# A minibinder for a family 95 glycosyl hydrolase domain protein

The site posed a mixed chemical problem. An exposed strand edge offered backbone hydrogen bonds, the neighbouring helices offered nonpolar surface, and arginine-bearing loops lay at one end. The target was a glycosyl hydrolase family 95 N-terminal domain-containing protein from an Opitutae bacterium. All structures and binding effects here were computed, not measured in a laboratory.

Target sequence: MYAVYPGKQIIPGRHEKLTKAAKQSMIYRGDGATGWSMGWKINLWARLLDGDHAHKLIQNMISSKVYPNLWDAHPPFQIDGNFGYTAGVAEMLLQSHAGEIVLMPALPSAWKTGSVKGLCARGGFVLDMDWKDGALGSVTIQSRTGRECAVRYKDKTQKLKLKPGNKIKLTKKDF

Starting binder, 64 residues: QRERVRVTIRIKNGDKSAVLVMFGVFDENDEVDYYYPSEDELDYEEEDDEEVLSVIEFLRAFAQ

Computed backbone of the complex, before any changes:
């Protein structure tokens, strides 16, 4: 499973046989987890483009009384688990490990409407994004250093050339 | 001197809403790491911070 996350040797859409095998392995292992491994599993399901399964893991943890009070602001527990969970939230909203910036690759259906400011992508890009009813509203992309990038929403890609510090705004119409 | 990018996430579903703040950091290879902020690292100059949640509480807010 390292090859799916944090590695990049298995990418959905490029390695379909390996992606299927990885999904089956996750199903075989089940959804059981402690606080430390749950953050890792959330990232795995996000990388497999299944935000609803990642969200289901959260529901399973809440309905289970295994760790009812470990989630309430206990700093020693939060140091390790929170890094995995914060990465998991980011992976649901944006993935850039495979050479392009993919918008909302694993957005949970429960997160119907929202926004993010300051979301970071590989290559020094910072994004502000909003969505409504599960669909992209707008995205603003800034390059800190001035680079080209490819931005993908669903199956449509835009190639951008950005000067340092400049922002480009795209809407759903641009995809 | 590494600069942190403040990341603010807002989600809404019906009457439920949640706000999460975290920090993104670029390393020397432009790889991204995320940090959960300590209380001292939160910028209380931001408006509407009453609903800022820990990452676990944020994920829990829409689990039902």
């Amino acid at each position: 499973m390292y090859a799916v996350y944090p590695g990049k040797q298995i990418i959905p859409g490029r390695h379909e046989k390996l992606t299927k095998a990885a999904k089956q392995s996750m199903i075989y292992r089940g959804d059981g987890a402690t606080g430390w491994s749950m953050g890792w599993k959330i990232n795995l399901w996000a990388r497999l483009l299944d935000g609803d399964h990642a969200h289901k893991l959260i529901q399973n943890m809440i309905s289970s009384k295994v760790y009812p009070n470990l989630w309430d602001a206990h700093p020693p527990f939060q140091i390790d688990g929170n890094f995995g969970y914060t990465a998991g939230v980011a992976e649901m909203l944006l993935q850039s490990h495979a050479g392009e910036i993919v918008l909302m690759p694993a957005l949970p259906s429960a997160w119907k409407t929202g926004s993010v400011k300051g979301l970071c992508a590989r290559g020094g890009f910072v994004l502000d994004m909003d969505w409504k009813d599960g669909a992209l509203g707008s995205v603003t992309i800034q390059s800190r250093t001035g680079r080209e990038c490819a931005v993908r929403y669903k199956d449509k890609t835009q190639k951008l050339k950005l000067k340092p510090g400049n922002k480009i705004k795209l809407t759903k119409k641009d995809f | 001197q590494r600069e942190r990018v403040r990341v603010t996430i807002r989600i809404k579903n019906g009457d439920k809403s949640a706000v999460l703040v975290m920090f993104g950091v670029f390393d020397e290879n432009d790889e991204v790491d995320y940090y959960y902020p300590s209380e001292d690292e939160l910028d209380y100059e931001e408006e509407d911070d009453e609903e800022v949640l820990s990452v676990i509480e944020f994920l829990r807010a829409f689990a039902q």

The binder's first strand paired with target T113, S115 and K117. Its second and third strands covered the region around target C120, and its helix lay against target Y85 and W111. Each mutant was built from the running best, initially this design. Replacements always refer to the binder, and target residues are marked as such.

## 1. I9V + L20R + L59T + R60Y

Per the model, this mutant probably lowered affinity sharply. In the helix, L59 had packed against target I58, Y85, V89 and W111, whereas threonine reached only target I62, which Y60 just grazed. In the second strand, R20 lost leucine's contact with target V89, while V9 kept its first-strand partners. The pose shifted, and no single replacement could be blamed.

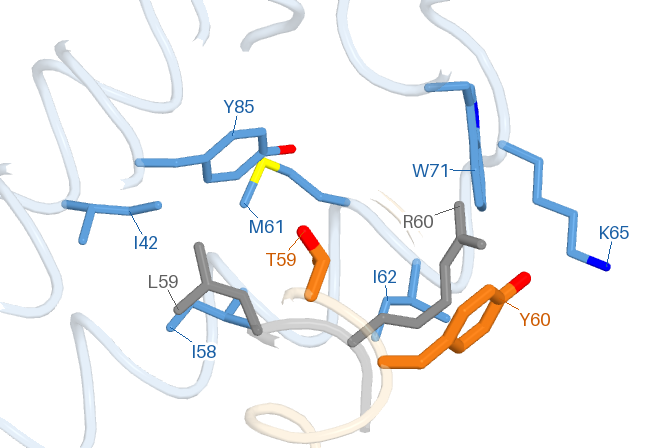
L59T + R60Y near target I58, I62 and Y85, with old side chains gray, new ones orange and target residues blue. In every panel, a dashed line is a polar contact in that particular model; the text follows the consensus of the predictions, so the two can differ.

## 2. L20K + F26L + Y36D + F62S

This variant was predicted to bind neither more strongly nor more weakly. K20 left target V89, and L26 gave up phenylalanine's packing on target C120, G124 and V126. New hydrogen bonds, from loop residue D36 to target T86 and from S62 to target W111, may have compensated.

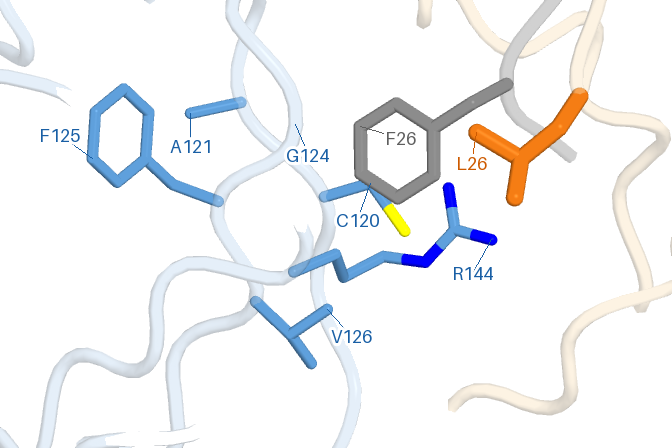
F26L beside target C120, V126 and R144.

## 3. M22W + G24L + F26S + F58V

Under these replacements, predicted affinity moved steeply downward, and the model could not place the binder reliably. M22 had packed on target T86 and A90, and G24 had sat near target C120. Enlarging both may have crowded the second strand, while F26S and F58V removed aromatic surface.

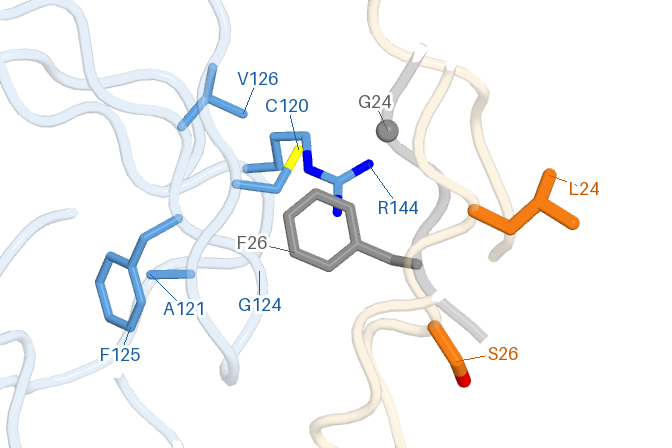
F26S + G24L with target C120, G124 and V126.

## 4. V5A + I11G + K12R + F26Y

Computed affinity, with the running best as reference, decreased. A5 barely reached target G118 and C120, and G11 lost isoleucine's packing on target W111 and W131. Stripping these nonpolar side chains from the first strand plausibly outweighed Y26's new hydrogen bonds to the backbone of target A121 and F125. R12 preserved the strand pairing.

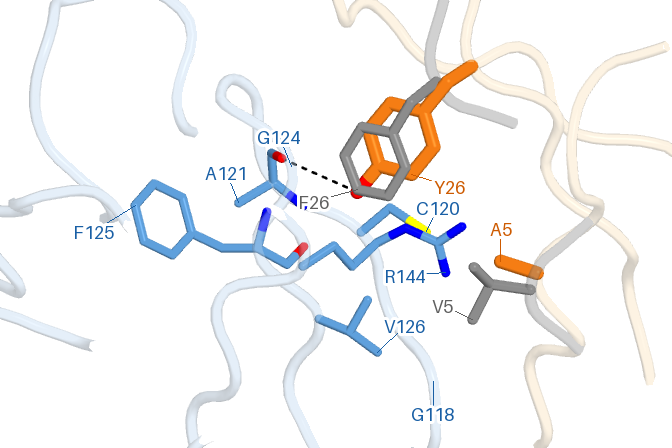
F26Y + V5A around target G118, C120 and F125.

## 5. T8W + N13E + Y35W + F58Y

By the model's reckoning, this variant bound about as well as the running best. E13 exchanged a hydrogen bond to the backbone of target A110 for bonds to target H55 and Q59. W35 and Y58 only brushed target F83 and W111, respectively. W8 still paired with target K117, as suits a bond made through the backbone.

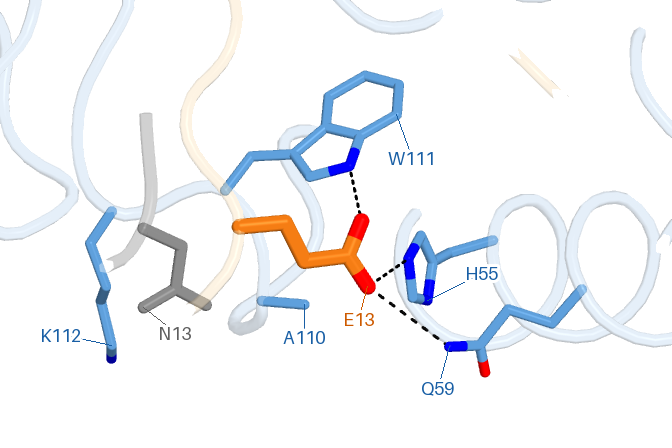
N13E among target H55, Q59 and A110.

## 6. F26L + D30Q + A63R

With these replacements in place, modelled binding stayed about the same. Q30, in the third strand, lost aspartate's salt bridge with target R147 but kept the backbone bond to target G123, suggesting that the charge pair was dispensable. L26 held on to target C120 and G124, and R63 loosened from target Q59.

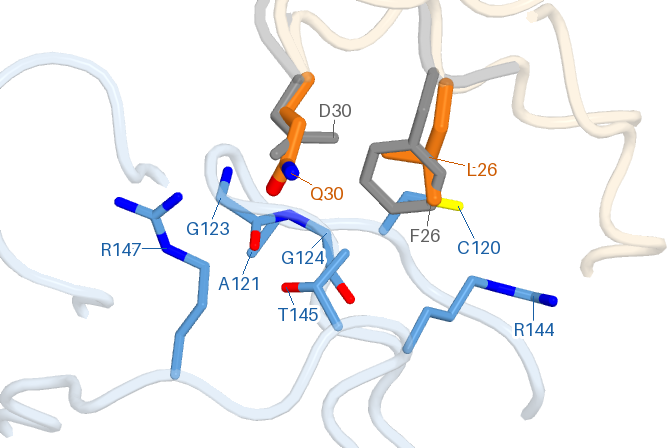
F26L + D30Q near target C120, G123 and R147.

## 7. R10H + I11H + V32F + Y34F

The model indicated that this mutant probably lowered affinity. H11 lost the packing on target W111 and W131, as glycine had, pointing to a need for a nonpolar side chain there. F34 kept its packing but lacked the hydroxyl to bond with the backbone of target C120. F32 additionally reached target R122, and H10 stayed paired.

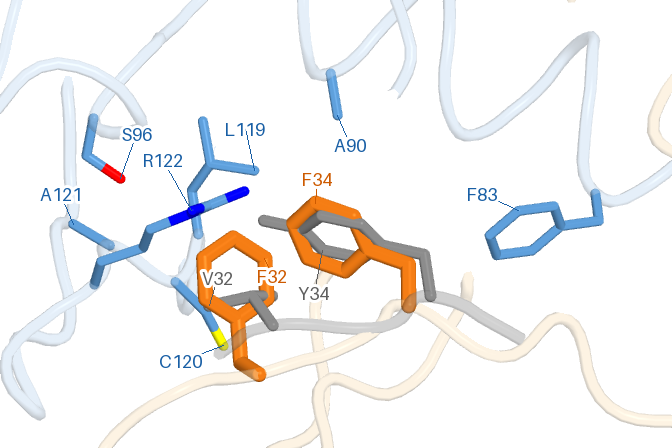
Y34F + V32F beside target A90, L119, C120 and R122.

## 8. V7E + L59V + R60Y

This variant was by far the weaker predicted binder. E7 gained a hydrogen bond to the backbone of target C120, but put a carboxylate against nonpolar target L119, where shedding water was probably costly. Neither V59 nor Y60 held a lasting contact, so the helix was also suspect.

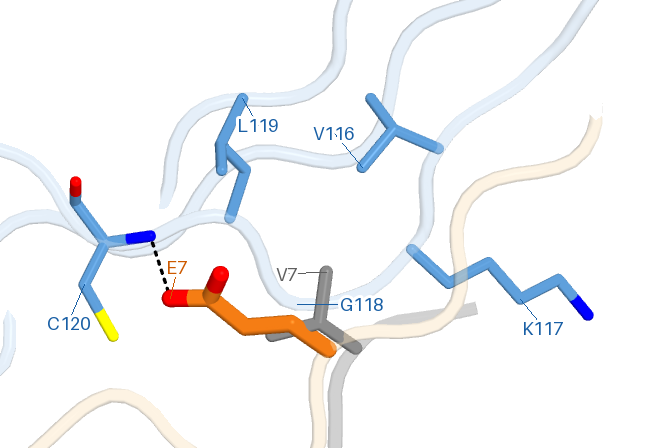
V7E against target G118, L119 and C120.

## 9. M22I + L59A + A63D

Under this combination, computed affinity hardly moved. I22 kept target T86 but lost target A90, and D63 only grazed target Q59. A59 surrendered leucine's packing and touched target I62 instead. Losing L59 therefore seemed insufficient to explain mutants 1 and 8, where the β-branched substitutes or the shared R60Y may have mattered. The starting design remained the running best.

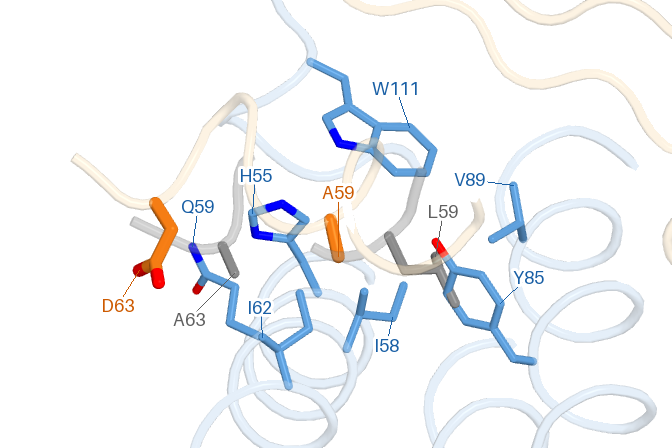
L59A + A63D near target I58, Q59 and W111.

## 10. D30G + Y35R + F62T

Predicted affinity increased relative to the running best, and all three replacements were carried forward. T62 still packed on target W111 and added backbone hydrogen bonding with target H55 and W111, perhaps because a smaller residue let the helix end approach. G30 kept its backbone bond to target G123 without the salt bridge, and R35 left target F83. None of these effects was isolated.

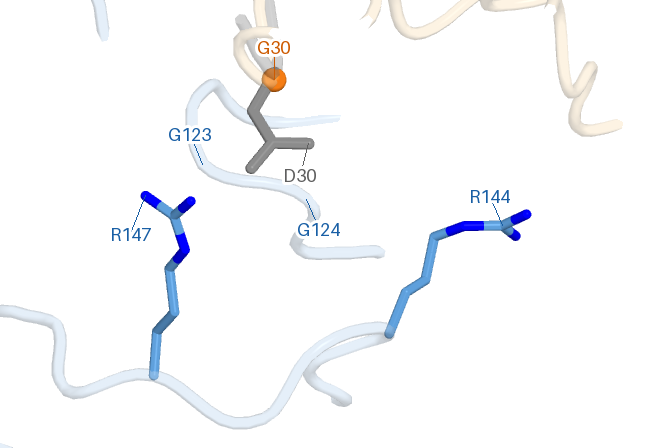
D30G with target G123, G124 and R147.

## 11. V7I + R10L + Y34E + V55L

As the model judged it, this variant was a much weaker binder, and its pose shifted. E34 lost tyrosine's packing on target A90, L119 and C120 along with its hydrogen bond, probably because a carboxylate suited that nonpolar patch poorly. In the helix, L55 kept target Y85 but lost target D80 and T86. I7 and L10 preserved their contacts.

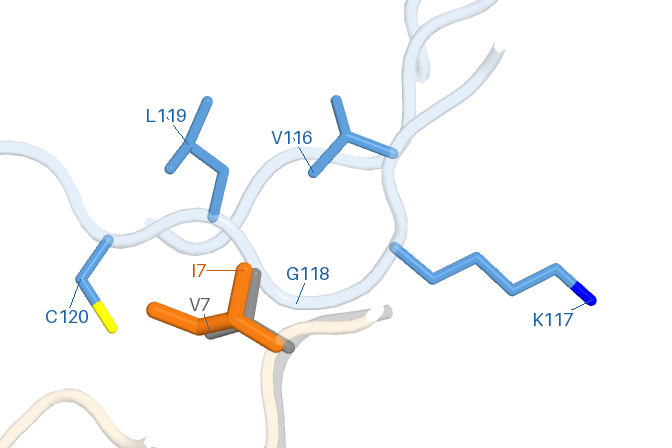
V7I beside target G118 and L119.

## 12. K12T + F26L + R60L + T62H

With these in place, modelled binding was weaker than for the running best. H62 lost threonine's hydrogen bonds and its packing on target W111, suggesting that a ring fitted less well. The pose moved, L26 lost touch with the target, L60 left target W71, and T12 kept only its backbone bond to target T113.

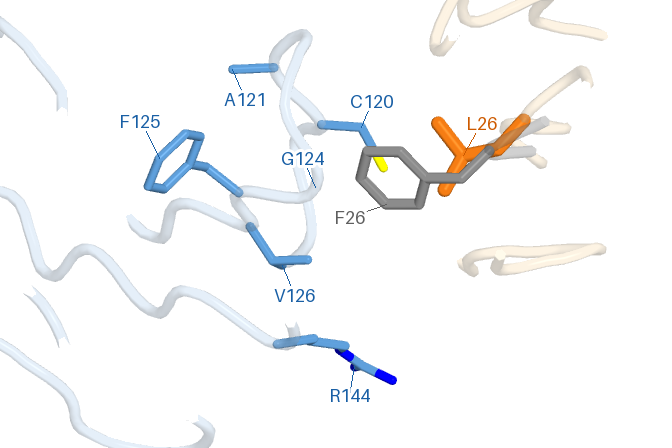
F26L near target C120, G124 and R144.

## 13. R10K + F26L + Y34F

Per the model, this mutant probably left affinity unaltered. F34 lost the hydrogen bond to target C120 but settled on target T86, A87 and A90. The ring thus seemed to matter more than the hydroxyl, which strengthened the case against I11H in mutant 7. L26 retained only target C120, and K10 stayed paired with target S115.

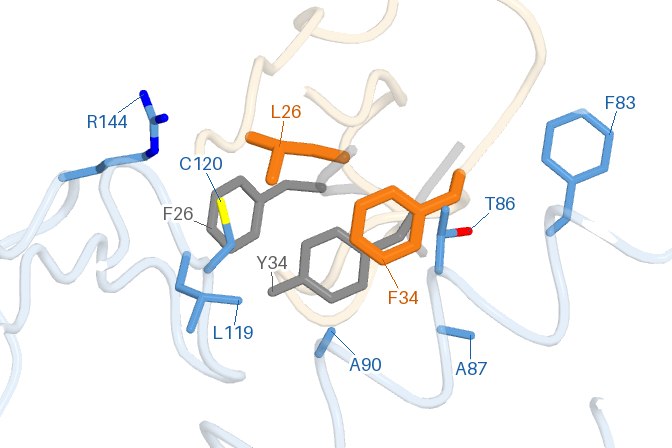
Y34F + F26L around target T86, A90 and C120.

## 14. E31T + I56A + E57P

Compared with the running best, this variant was the weaker predicted binder. T31 lost glutamate's salt bridge and packing with target R122. A56 gave up most of isoleucine's contact with target L70 and W71. P57 made no stable contact and, lacking an amide hydrogen, may have disturbed the helix.

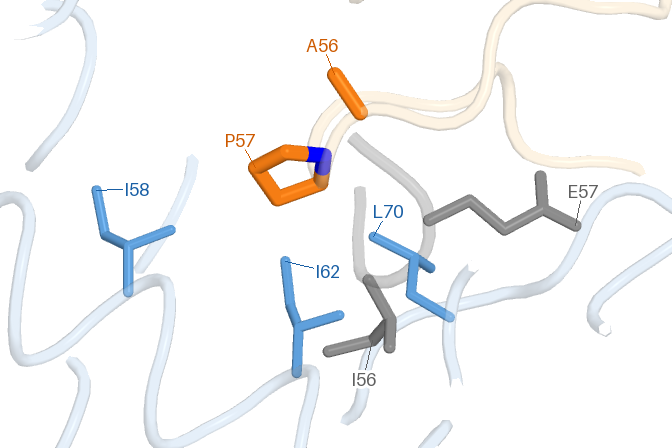
I56A + E57P near target I58, I62 and L70, with the old binder laid onto the new pose.

## 15. K12E + V55M + E57F

Under these replacements, computed affinity moved downward. M55 lost valine's packing on target D80, Y85 and T86, and F57 found no partner. E12 kept its backbone bond to target T113 but no longer packed there. Binder I11 also left target W131, so the damage appeared spread out.

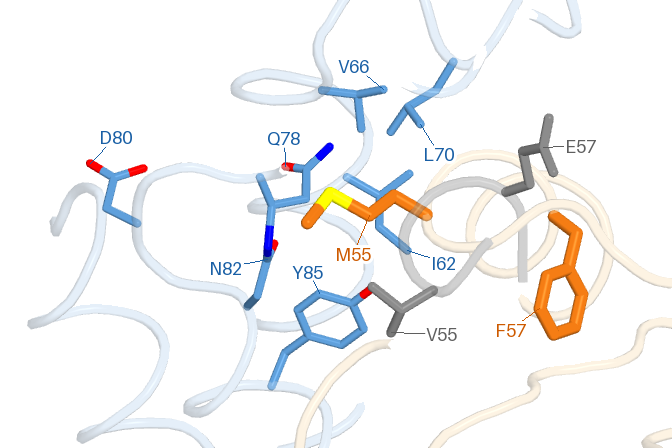
V55M + E57F near target L70, D80 and Y85.

## 16. R10Q + F26Y + Y34R

Predicted affinity decreased greatly against the running best. Like glutamate before it, R34 made no lasting contact, and the pose shifted. Since both charges fared badly, the likely cause was loss of the aromatic ring over target A90 and L119. Y26 packed only on target C120, while Q10 stayed paired.

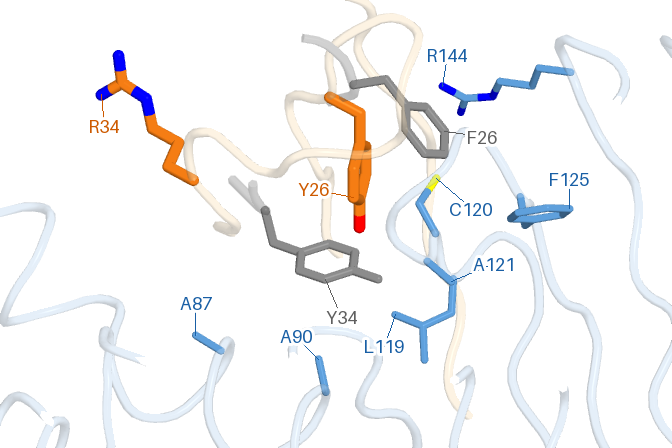
Y34R + F26Y with target A90, L119 and C120.

## 17. K12E + F26I + V55P + T62F

By the model's reckoning, this variant bound far more weakly. Restoring F62 removed threonine's hydrogen bonds without recovering contact with target W111. I26 reached only target C120, P55 lost valine's packing, and binder G30 lost its bond to target G123. E12 retained its contacts. Losses at both ends of the interface may have added up.

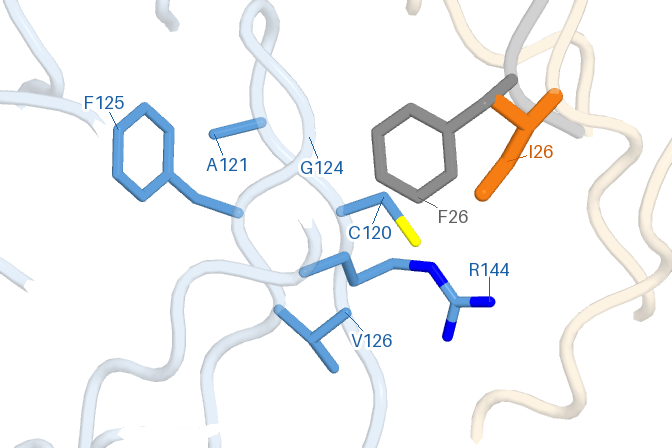
F26I beside target C120, V126 and R144.

## 18. T8I + G30L + E31Y + V55P

With these replacements, modelled binding was stronger, and this mutant became the running best. L30 added packing on target G123, while Y31 lay against target R122 without the salt bridge, so nonpolar cover may have suited this loop. I8 stayed paired with target K117. P55 made only slight contact, but binder Y36 gained packing on target I79 and a hydrogen bond to target T86. Proline at 55 evidently did not by itself account for mutant 17.

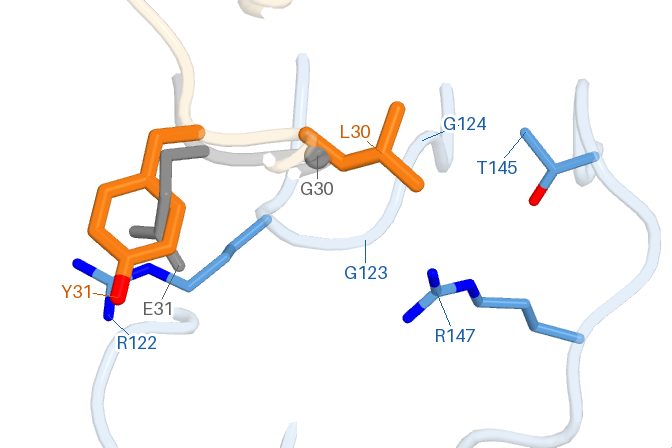
G30L + E31Y against target R122 and G123.

## 19. V7N + K12Y + L30W

According to the model, this mutant probably lowered affinity, although contacts grew. W30 spread onto target G124, R144, T145 and R147, Y12 reached target G114, and N7 bonded to the backbone of target G118 and C120. The contacts did not explain the decline, though burying a polar amide in place of valine may have been costly.

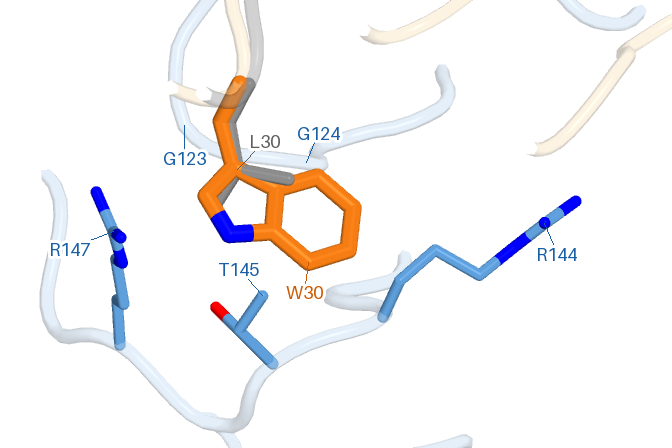
L30W among target G123, R144 and R147.

## What the target wants from a binder

Mutant 18 was the overall best, with far stronger predicted binding than the start and a confidently modelled interface. It carried T8I + D30L + E31Y + Y35R + V55P + F62T.

Final binder: QRERVRVIIRIKNGDKSAVLVMFGVFDENLYVDYRYPSEDELDYEEEDDEEVLSPIEFLRATAQ

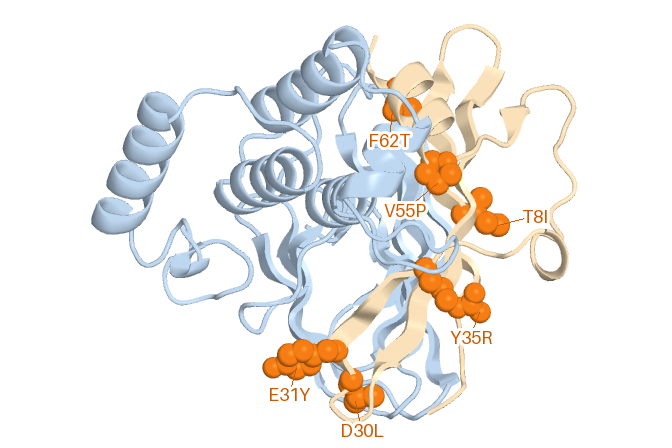
The final complex, with the target pale blue, the binder pale orange and side chains differing from the start as orange spheres.

The predictions favored backbone pairing of binder positions 8, 10 and 12 with target K117, S115 and T113. This pairing survived varied side chains, although every mutant that replaced K12 fared worse. Between these positions, the best designs kept aliphatic V5, V7, I9 and I11 against the target surface running from V126 and L119 to W111.

Position 34 appeared to need an aromatic ring over target A90. F26 covered target C120 and V126 most fully, though leucine was often tolerated. Leucine at 30 and tyrosine at 31 were compatible with the target G123 and R122 loop, where neither original salt bridge proved essential. At the helix end, the predictions favored small, polar T62 beside target W111.

The replacements to avoid, all inferred from combined mutants, were charge at 34, polar residues at 7, glycine or histidine at 11, rings in place of T62, added bulk at 22 and 24 together, and R60Y paired with a β-branched residue at 59.